Side-chain substitutions in a minibinder against ribosomal protein uS10c

A surface that combines charged and nonpolar groups sets a binder two chemical tasks: to cover the hydrocarbon, and to find partners for any charges it shields from water. The site considered here, on small ribosomal subunit protein uS10c, is such a surface, with basic and acidic strand residues beside a largely nonpolar loop. The structures and the effects of each sequence change are computed, not measured.

Target sequence: MLKISDNKIRIKLKTYDYKLLNSSCTNIINTISRINGKIRGPIALPTKRKIYCVLRSPHVDKDSREHFEIRIHSKLIEIKEPSSIIIDSLMKLNIAAGVDIEVKL

Starting binder, a helical protein of 66 residues: GEAEVQAYVRFLRRQVGGKYERQLELLARDLRRARSEDEIDDAVFRFADYVERKNPGASEKYFNQQ

Here is the predicted structure of the unmutated complex.
Amino acid sequence: MLKISDNKIRIKLKTYDYKLLNSSCTNIINTISRINGKIRGPIALPTKRKIYCVLRSPHVDKDSREHFEIRIHSKLIEIKEPSSIIIDSLMKLNIAAGVDIEVKL
Amino acid sequence: GEAEVQAYVRFLRRQVGGKYERQLELLARDLRRARSEDEIDDAVFRFADYVERKNPGASEKYFNQQ
């Protein structure tokens, strides 16, 4: 027996590019607002950091090692009282390449 | 990680102007204990819900930048 959440949809966006993240969130919010959806967010989540250690050259000693940091930015949008119109609109959205989107009910 | 949790809580503390310290401590605890992204999301929404109840419209202002 499936239990659907309390009339809420959560949309999580993840990307390496914070500008792309912001524009994608704005696009979603504007789209849902135009059809009178009740929206909460966008809410910033803790940024994940990934660190890579590489050698700069095949002939260098260990003092020339370098570190690279990649940050994954995440935001959440919550939609209250989702209707079939809102869900249909979400399925039709054009989201930029490079933004990972997870929809949770 | 612990450094990521502290940076996030510091960010939120600045956004809310030093208010809600007890709830920020609870959030930090919940984030340290979280074993999944879902638990992280839930912890953040619990804090946002509390702030919104105390100051309607505040969560949109306080949380939309990092």

In the starting model, Glu37, Asp41, Asp42 and Asp49 on the binder's third helix pair with the target's Arg10, Lys12, Lys14 and Arg40. The binder's Tyr8, Ile40, Val44 and Phe63 lie along the target loop from Ile43 to Pro46. Each step alters the parent, meaning the best binder so far, and is compared with it.

Carrying histidine in place of Phe45, the binder is essentially unchanged in predicted binding. This third-helix phenylalanine packs against the target's Arg10, Arg40, Ile43, Leu76 and Glu78. Histidine covers less but hydrogen-bonds to Arg40 and Glu78, perhaps an even exchange in so polar a neighborhood. The parent stays.

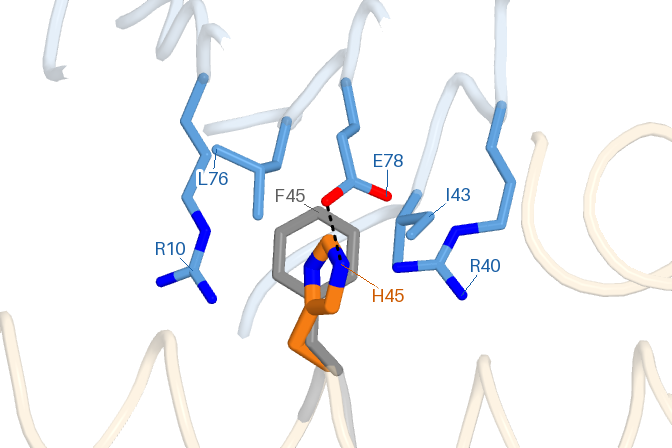
Histidine in place of Phe45 near target Arg10, Arg40 and Glu78, with the old side chain gray, the new one orange and target residues blue. Here and below, any dashes link polar atoms that lie close in one sampled model; the description keeps to bonds found in a majority of the models.

With glutamine in place of Asp49, predicted binding is preserved. The neutral amide gives up a salt bridge and only grazes the target's Arg40, so this charge pair seems dispensable here. The substitution is not retained.

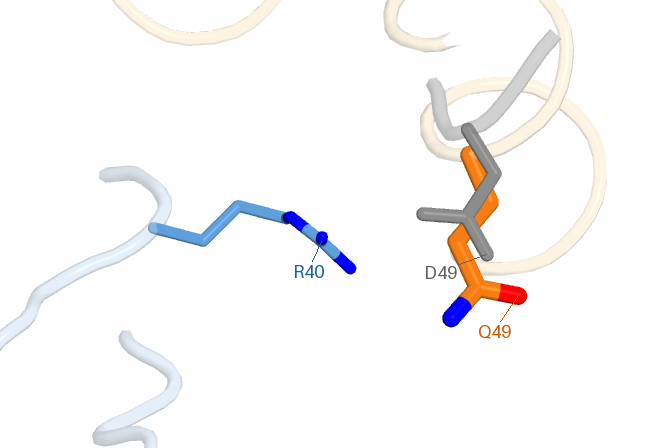
Glutamine in place of Asp49, with target Arg40.

With isoleucine in place of Gln66, the binder is expected to track the parent closely. Neither side chain holds a steady target contact from the end of the chain, and the parent stands.

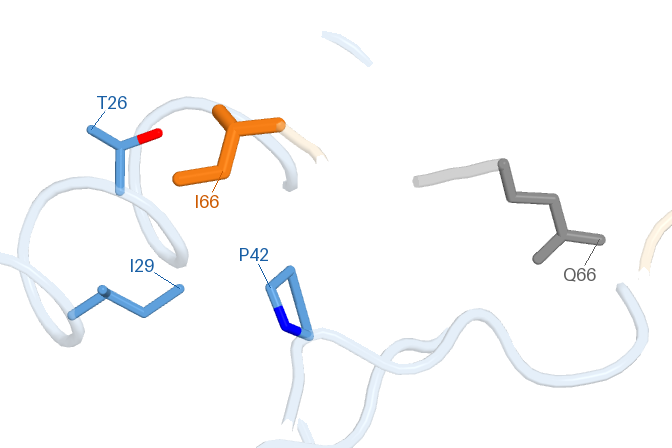
Isoleucine in place of Gln66 with target Thr26, Ile29 and Pro42, the old binder laid onto the new pose.

What leucine in place of Gln66 does to predicted binding is essentially nothing. Leucine does reach the target's Tyr18, but a contact made by a potentially mobile terminus may be worth little. Glutamine remains.

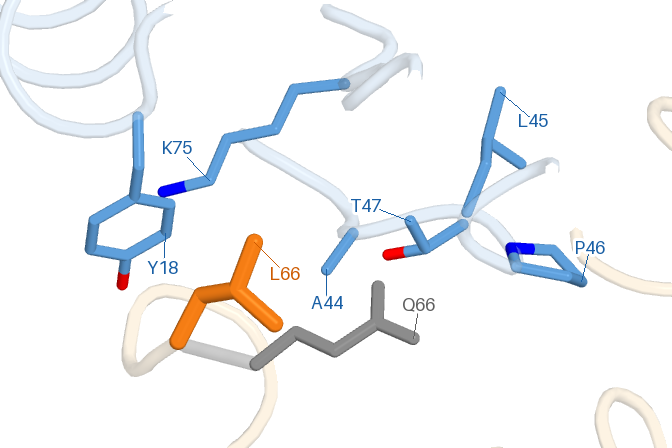
Leucine in place of Gln66, with target Tyr18, Pro46 and Lys75.

In the variant with aspartate in place of Ser59, the predicted association is stronger than in the parent. Serine, on the fourth helix, scarcely meets the target's Arg40. Aspartate packs against it, forms a salt bridge with it and hydrogen-bonds to the backbone of target Gly41. A short carboxylate appears well suited to this basic spot, and the variant becomes the parent.

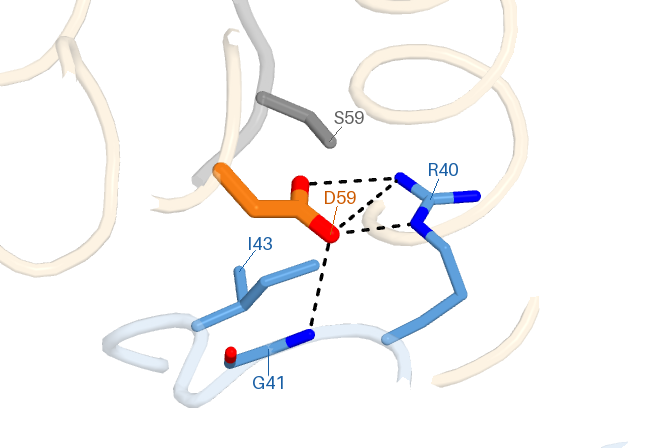
Aspartate in place of Ser59, with target Arg40, Gly41 and Ile43.

Carrying tryptophan in place of Tyr8, valine in place of Ile40 and glutamate in place of Asp49, the binder is severely impaired in predicted binding. It has no reliable placement on the target. The parent's Tyr8 and Ile40 both rest on target Pro46, so a larger ring and a shorter branch might spoil that fit, but the three effects cannot be separated. All are discarded.

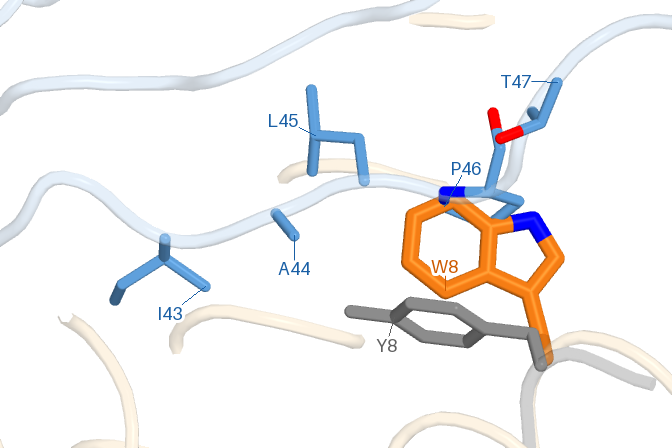
Tryptophan in place of Tyr8 near target Ala44, Leu45 and Pro46, the variant laid onto the earlier pose.

With lysine in place of Glu37, alanine in place of Asp41 and alanine in place of Gln66, predicted binding is greatly diminished. Again the model settles on no dependable arrangement. The two acids had paired with target Lys12, and Glu37 also with Lys14. Reversing one charge and deleting the other plausibly accounts for more than the terminal change does. The parent is kept.

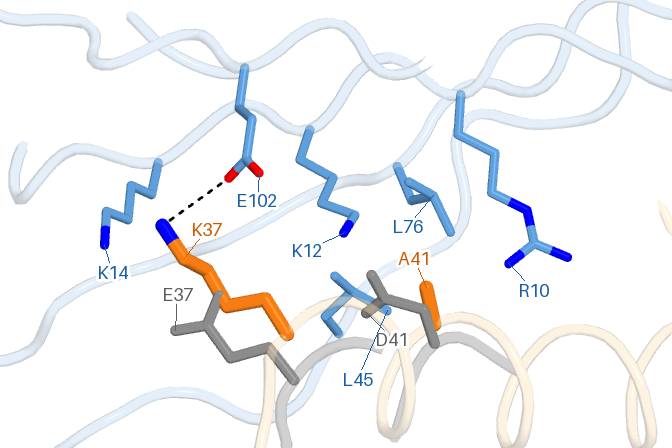
Lysine in place of Glu37 and alanine in place of Asp41, with target Lys12, Lys14 and Leu76.

Given methionine in place of Glu4, phenylalanine in place of Tyr8 and lysine in place of Asn64, the binder is expected to underperform the parent. The first-helix substitutions offer nonpolar packing on target Pro46 but forfeit hydrogen bonds to the backbone of target Arg49 and Ala44. Lysine also loosens the contact with target Pro42. Any of these may contribute, and none is retained.

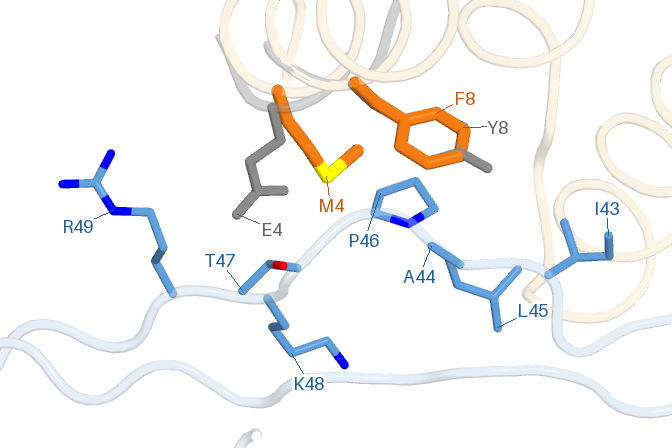
Phenylalanine in place of Tyr8 and methionine in place of Glu4, with target Ala44, Pro46 and Arg49.

What leucine in place of Glu4, asparagine in place of Tyr8 and leucine in place of Gln66 do to predicted binding is reduce it sharply. No credible complex emerges. Since Leu66 was tolerated earlier, suspicion falls on the first helix, which loses an acid and the ring covering target Ala44, Leu45 and Pro46. The variant is dropped.

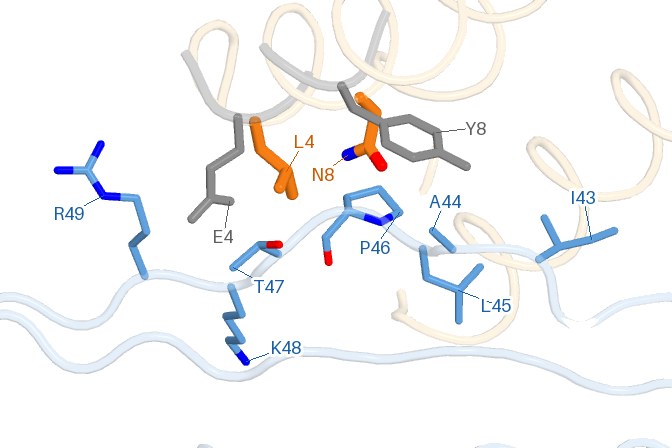
Asparagine in place of Tyr8 and leucine in place of Glu4 near target Ala44, Pro46 and Arg49, the variant laid onto the earlier pose.

In the variant with phenylalanine in place of Leu12, the predicted association is much stronger. Leucine makes no lasting target contact, whereas the ring reaches from the first helix to target Ile43, and the binder's Phe11 settles on target Leu45 and Pro46. The binder's Glu4 and Tyr8 lose their hydrogen bonds to the target backbone, a cost apparently outweighed by better burial of the nonpolar loop. This is the new parent.

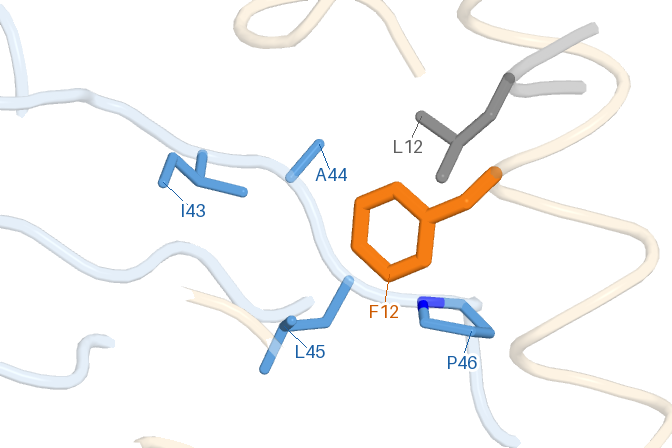
Phenylalanine in place of Leu12, with target Ile43, Leu45 and Pro46.

Carrying isoleucine in place of Phe11, valine in place of Phe12 and histidine in place of Phe45, the binder is impaired in predicted binding. It shifts, and both smaller first-helix residues lose hold of the target loop. His45 hydrogen-bonds to target Glu78 and was neutral alone in an earlier parent, so the lost loop packing is the likelier cause. The parent is unchanged.

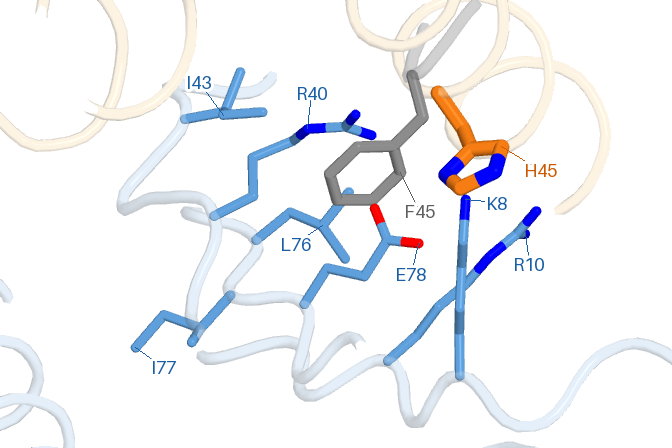
Histidine in place of Phe45, with target Arg10, Leu76 and Glu78.

With histidine in place of Phe45, alanine in place of Lys54 and glutamate in place of Lys61, predicted binding is enhanced. Histidine packs on target Arg10 and Leu76, while positions 54 and 61 make no steady target contact before or after. The binder shifts, bringing its Phe12 onto target Leu45 and its Glu37 to target Lys48. Lower positive charge may suit this basic site, although no single substitution can be credited. All three pass into the parent.

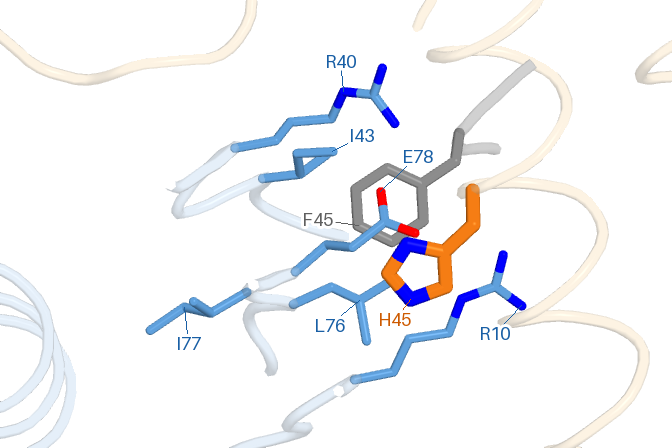
Histidine in place of Phe45, with target Arg10, Arg40 and Leu76.

With tyrosine in place of Asp59, the binder is expected to underperform the parent. Aspartate now forms salt bridges with target Arg40 and Lys80. Tyrosine packs on target Arg40, Gly41 and Ile43 but offers no charge, which seems to matter more than bulk here. Aspartate stays.

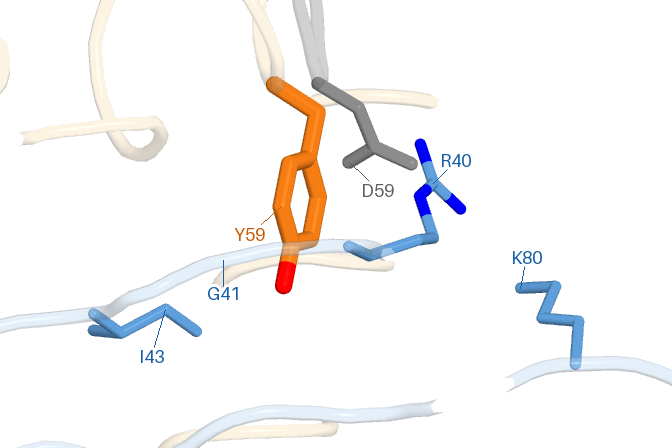
Tyrosine in place of Asp59, with target Arg40, Ile43 and Lys80.

What aspartate in place of Phe12 does to predicted binding is reduce it greatly. The binder can no longer be placed with confidence. The ring had covered target Ile43 and Leu45, where a carboxylate would presumably shed water without finding a partner. Phenylalanine is kept.

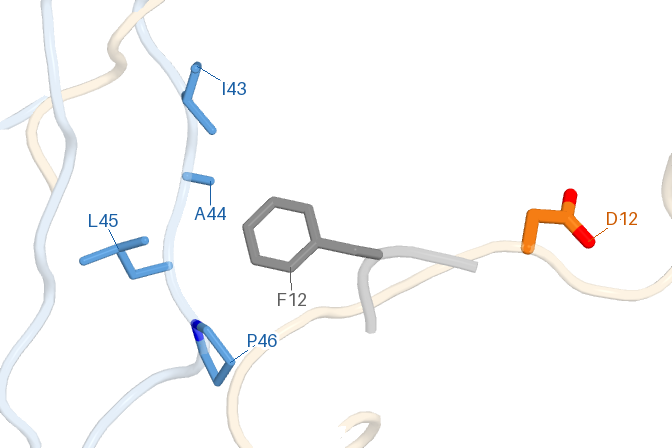
Aspartate in place of Phe12 near target Ile43 and Leu45, the variant laid onto the earlier pose.

In the variant with isoleucine in place of Phe11, the predicted association is about as strong as in the parent. Isoleucine gives up target Ala44 and Leu45 but keeps Pro46. This tolerance suggests that the earlier triple substitution containing Ile11 suffered from Val12 or from the combination. The parent stands.

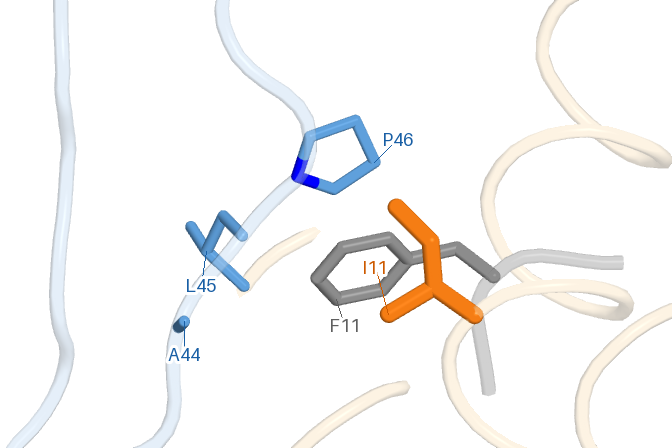
Isoleucine in place of Phe11, with target Ala44, Leu45 and Pro46.

Carrying tyrosine in place of Phe11, alanine in place of Val44 and leucine in place of Ala48, the binder is heavily impaired in predicted binding. Tyrosine leaves the target loop, alanine loses most of valine's packing on target Leu45 and Leu76, and leucine meets target Ile43 instead of Arg40. The binder moves and its Phe12 disengages, possibly because the third helix no longer sits snugly. None of the three is retained.

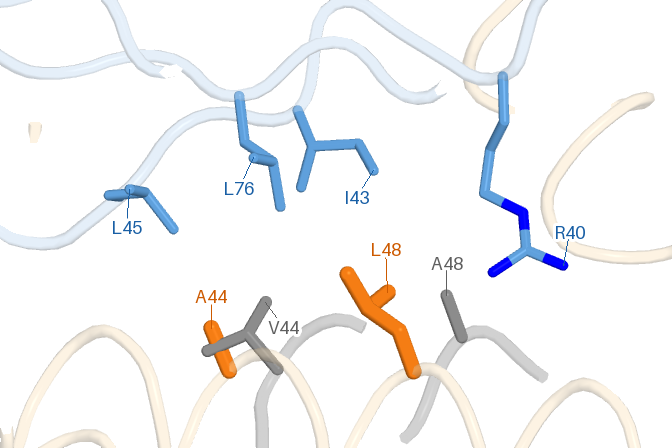
Leucine in place of Ala48 and alanine in place of Val44, with target Arg40, Ile43, Leu45 and Leu76.

With alanine in place of Asp59, tyrosine in place of Asn64 and tyrosine in place of Gln65, predicted binding is diminished. Tyr64 keeps a hydrogen bond to the backbone of target Ile39, trading the one to Gly41 for packing, and Tyr65 finds no steady partner. Alanine abandons target Arg40 and Lys80, a likely though unisolated cause. The parent remains.

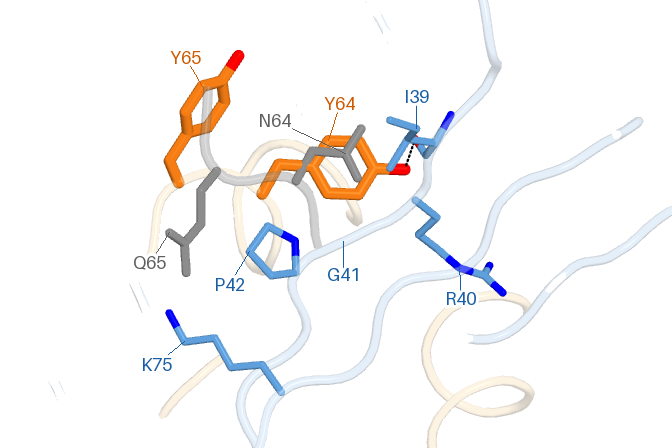
Tyrosines in place of Asn64 and Gln65, with target Ile39, Arg40, Gly41 and Pro42.

With leucine in place of Asp41, the binder is expected to fall far short of the parent. Leucine still packs on target Leu76, but the salt bridge to target Lys12 disappears, and the binder's Glu37 loses target Lys14 and Lys48. The aspartate thus appears to anchor a wider charged network, and it is kept.

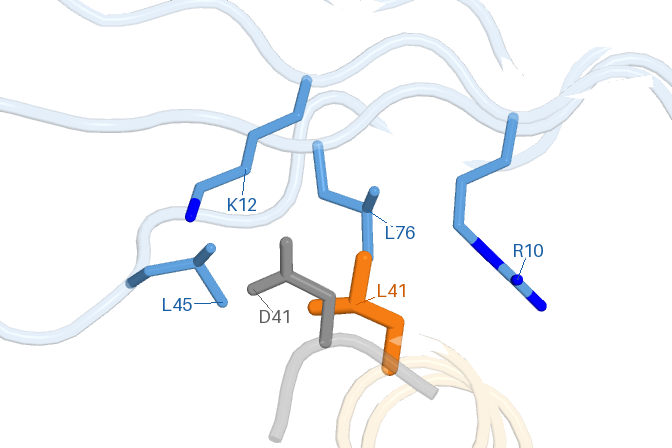
Leucine in place of Asp41, with target Arg10, Lys12 and Leu76.

The best design overall carries Phe12, His45, Ala54, Asp59 and Glu61. Its interface is modelled with confidence, and its predicted binding far exceeds that of the starting binder.

Final sequence: GEAEVQAYVRFFRRQVGGKYERQLELLARDLRRARSEDEIDDAVHRFADYVERANPGADEEYFNQQ

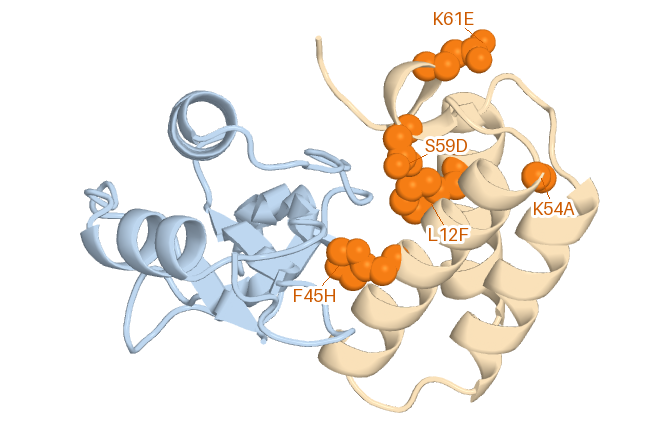
The final complex, with the target pale blue, the binder pale orange and side chains that differ from the start as orange spheres.

The predictions favor a binder that covers the target's nonpolar loop and sets carboxylates against the basic residues around it. Binder position 12 is best served by phenylalanine over target Ile43 and Leu45, with phenylalanine or isoleucine at 11 against Pro46. Aspartate is favored at binder position 41, facing target Lys12, and at 59, facing Arg40 and Lys80. Combined substitutions give less certain support for keeping the binder's Tyr8, Glu37, Val44 and small Ala48. Position 45 accepts phenylalanine or histidine, and hydrophobic residues at the terminus bring no gain. The changes to avoid are a carboxylate against the nonpolar loop and an uncharged side chain in place of either anchoring aspartate.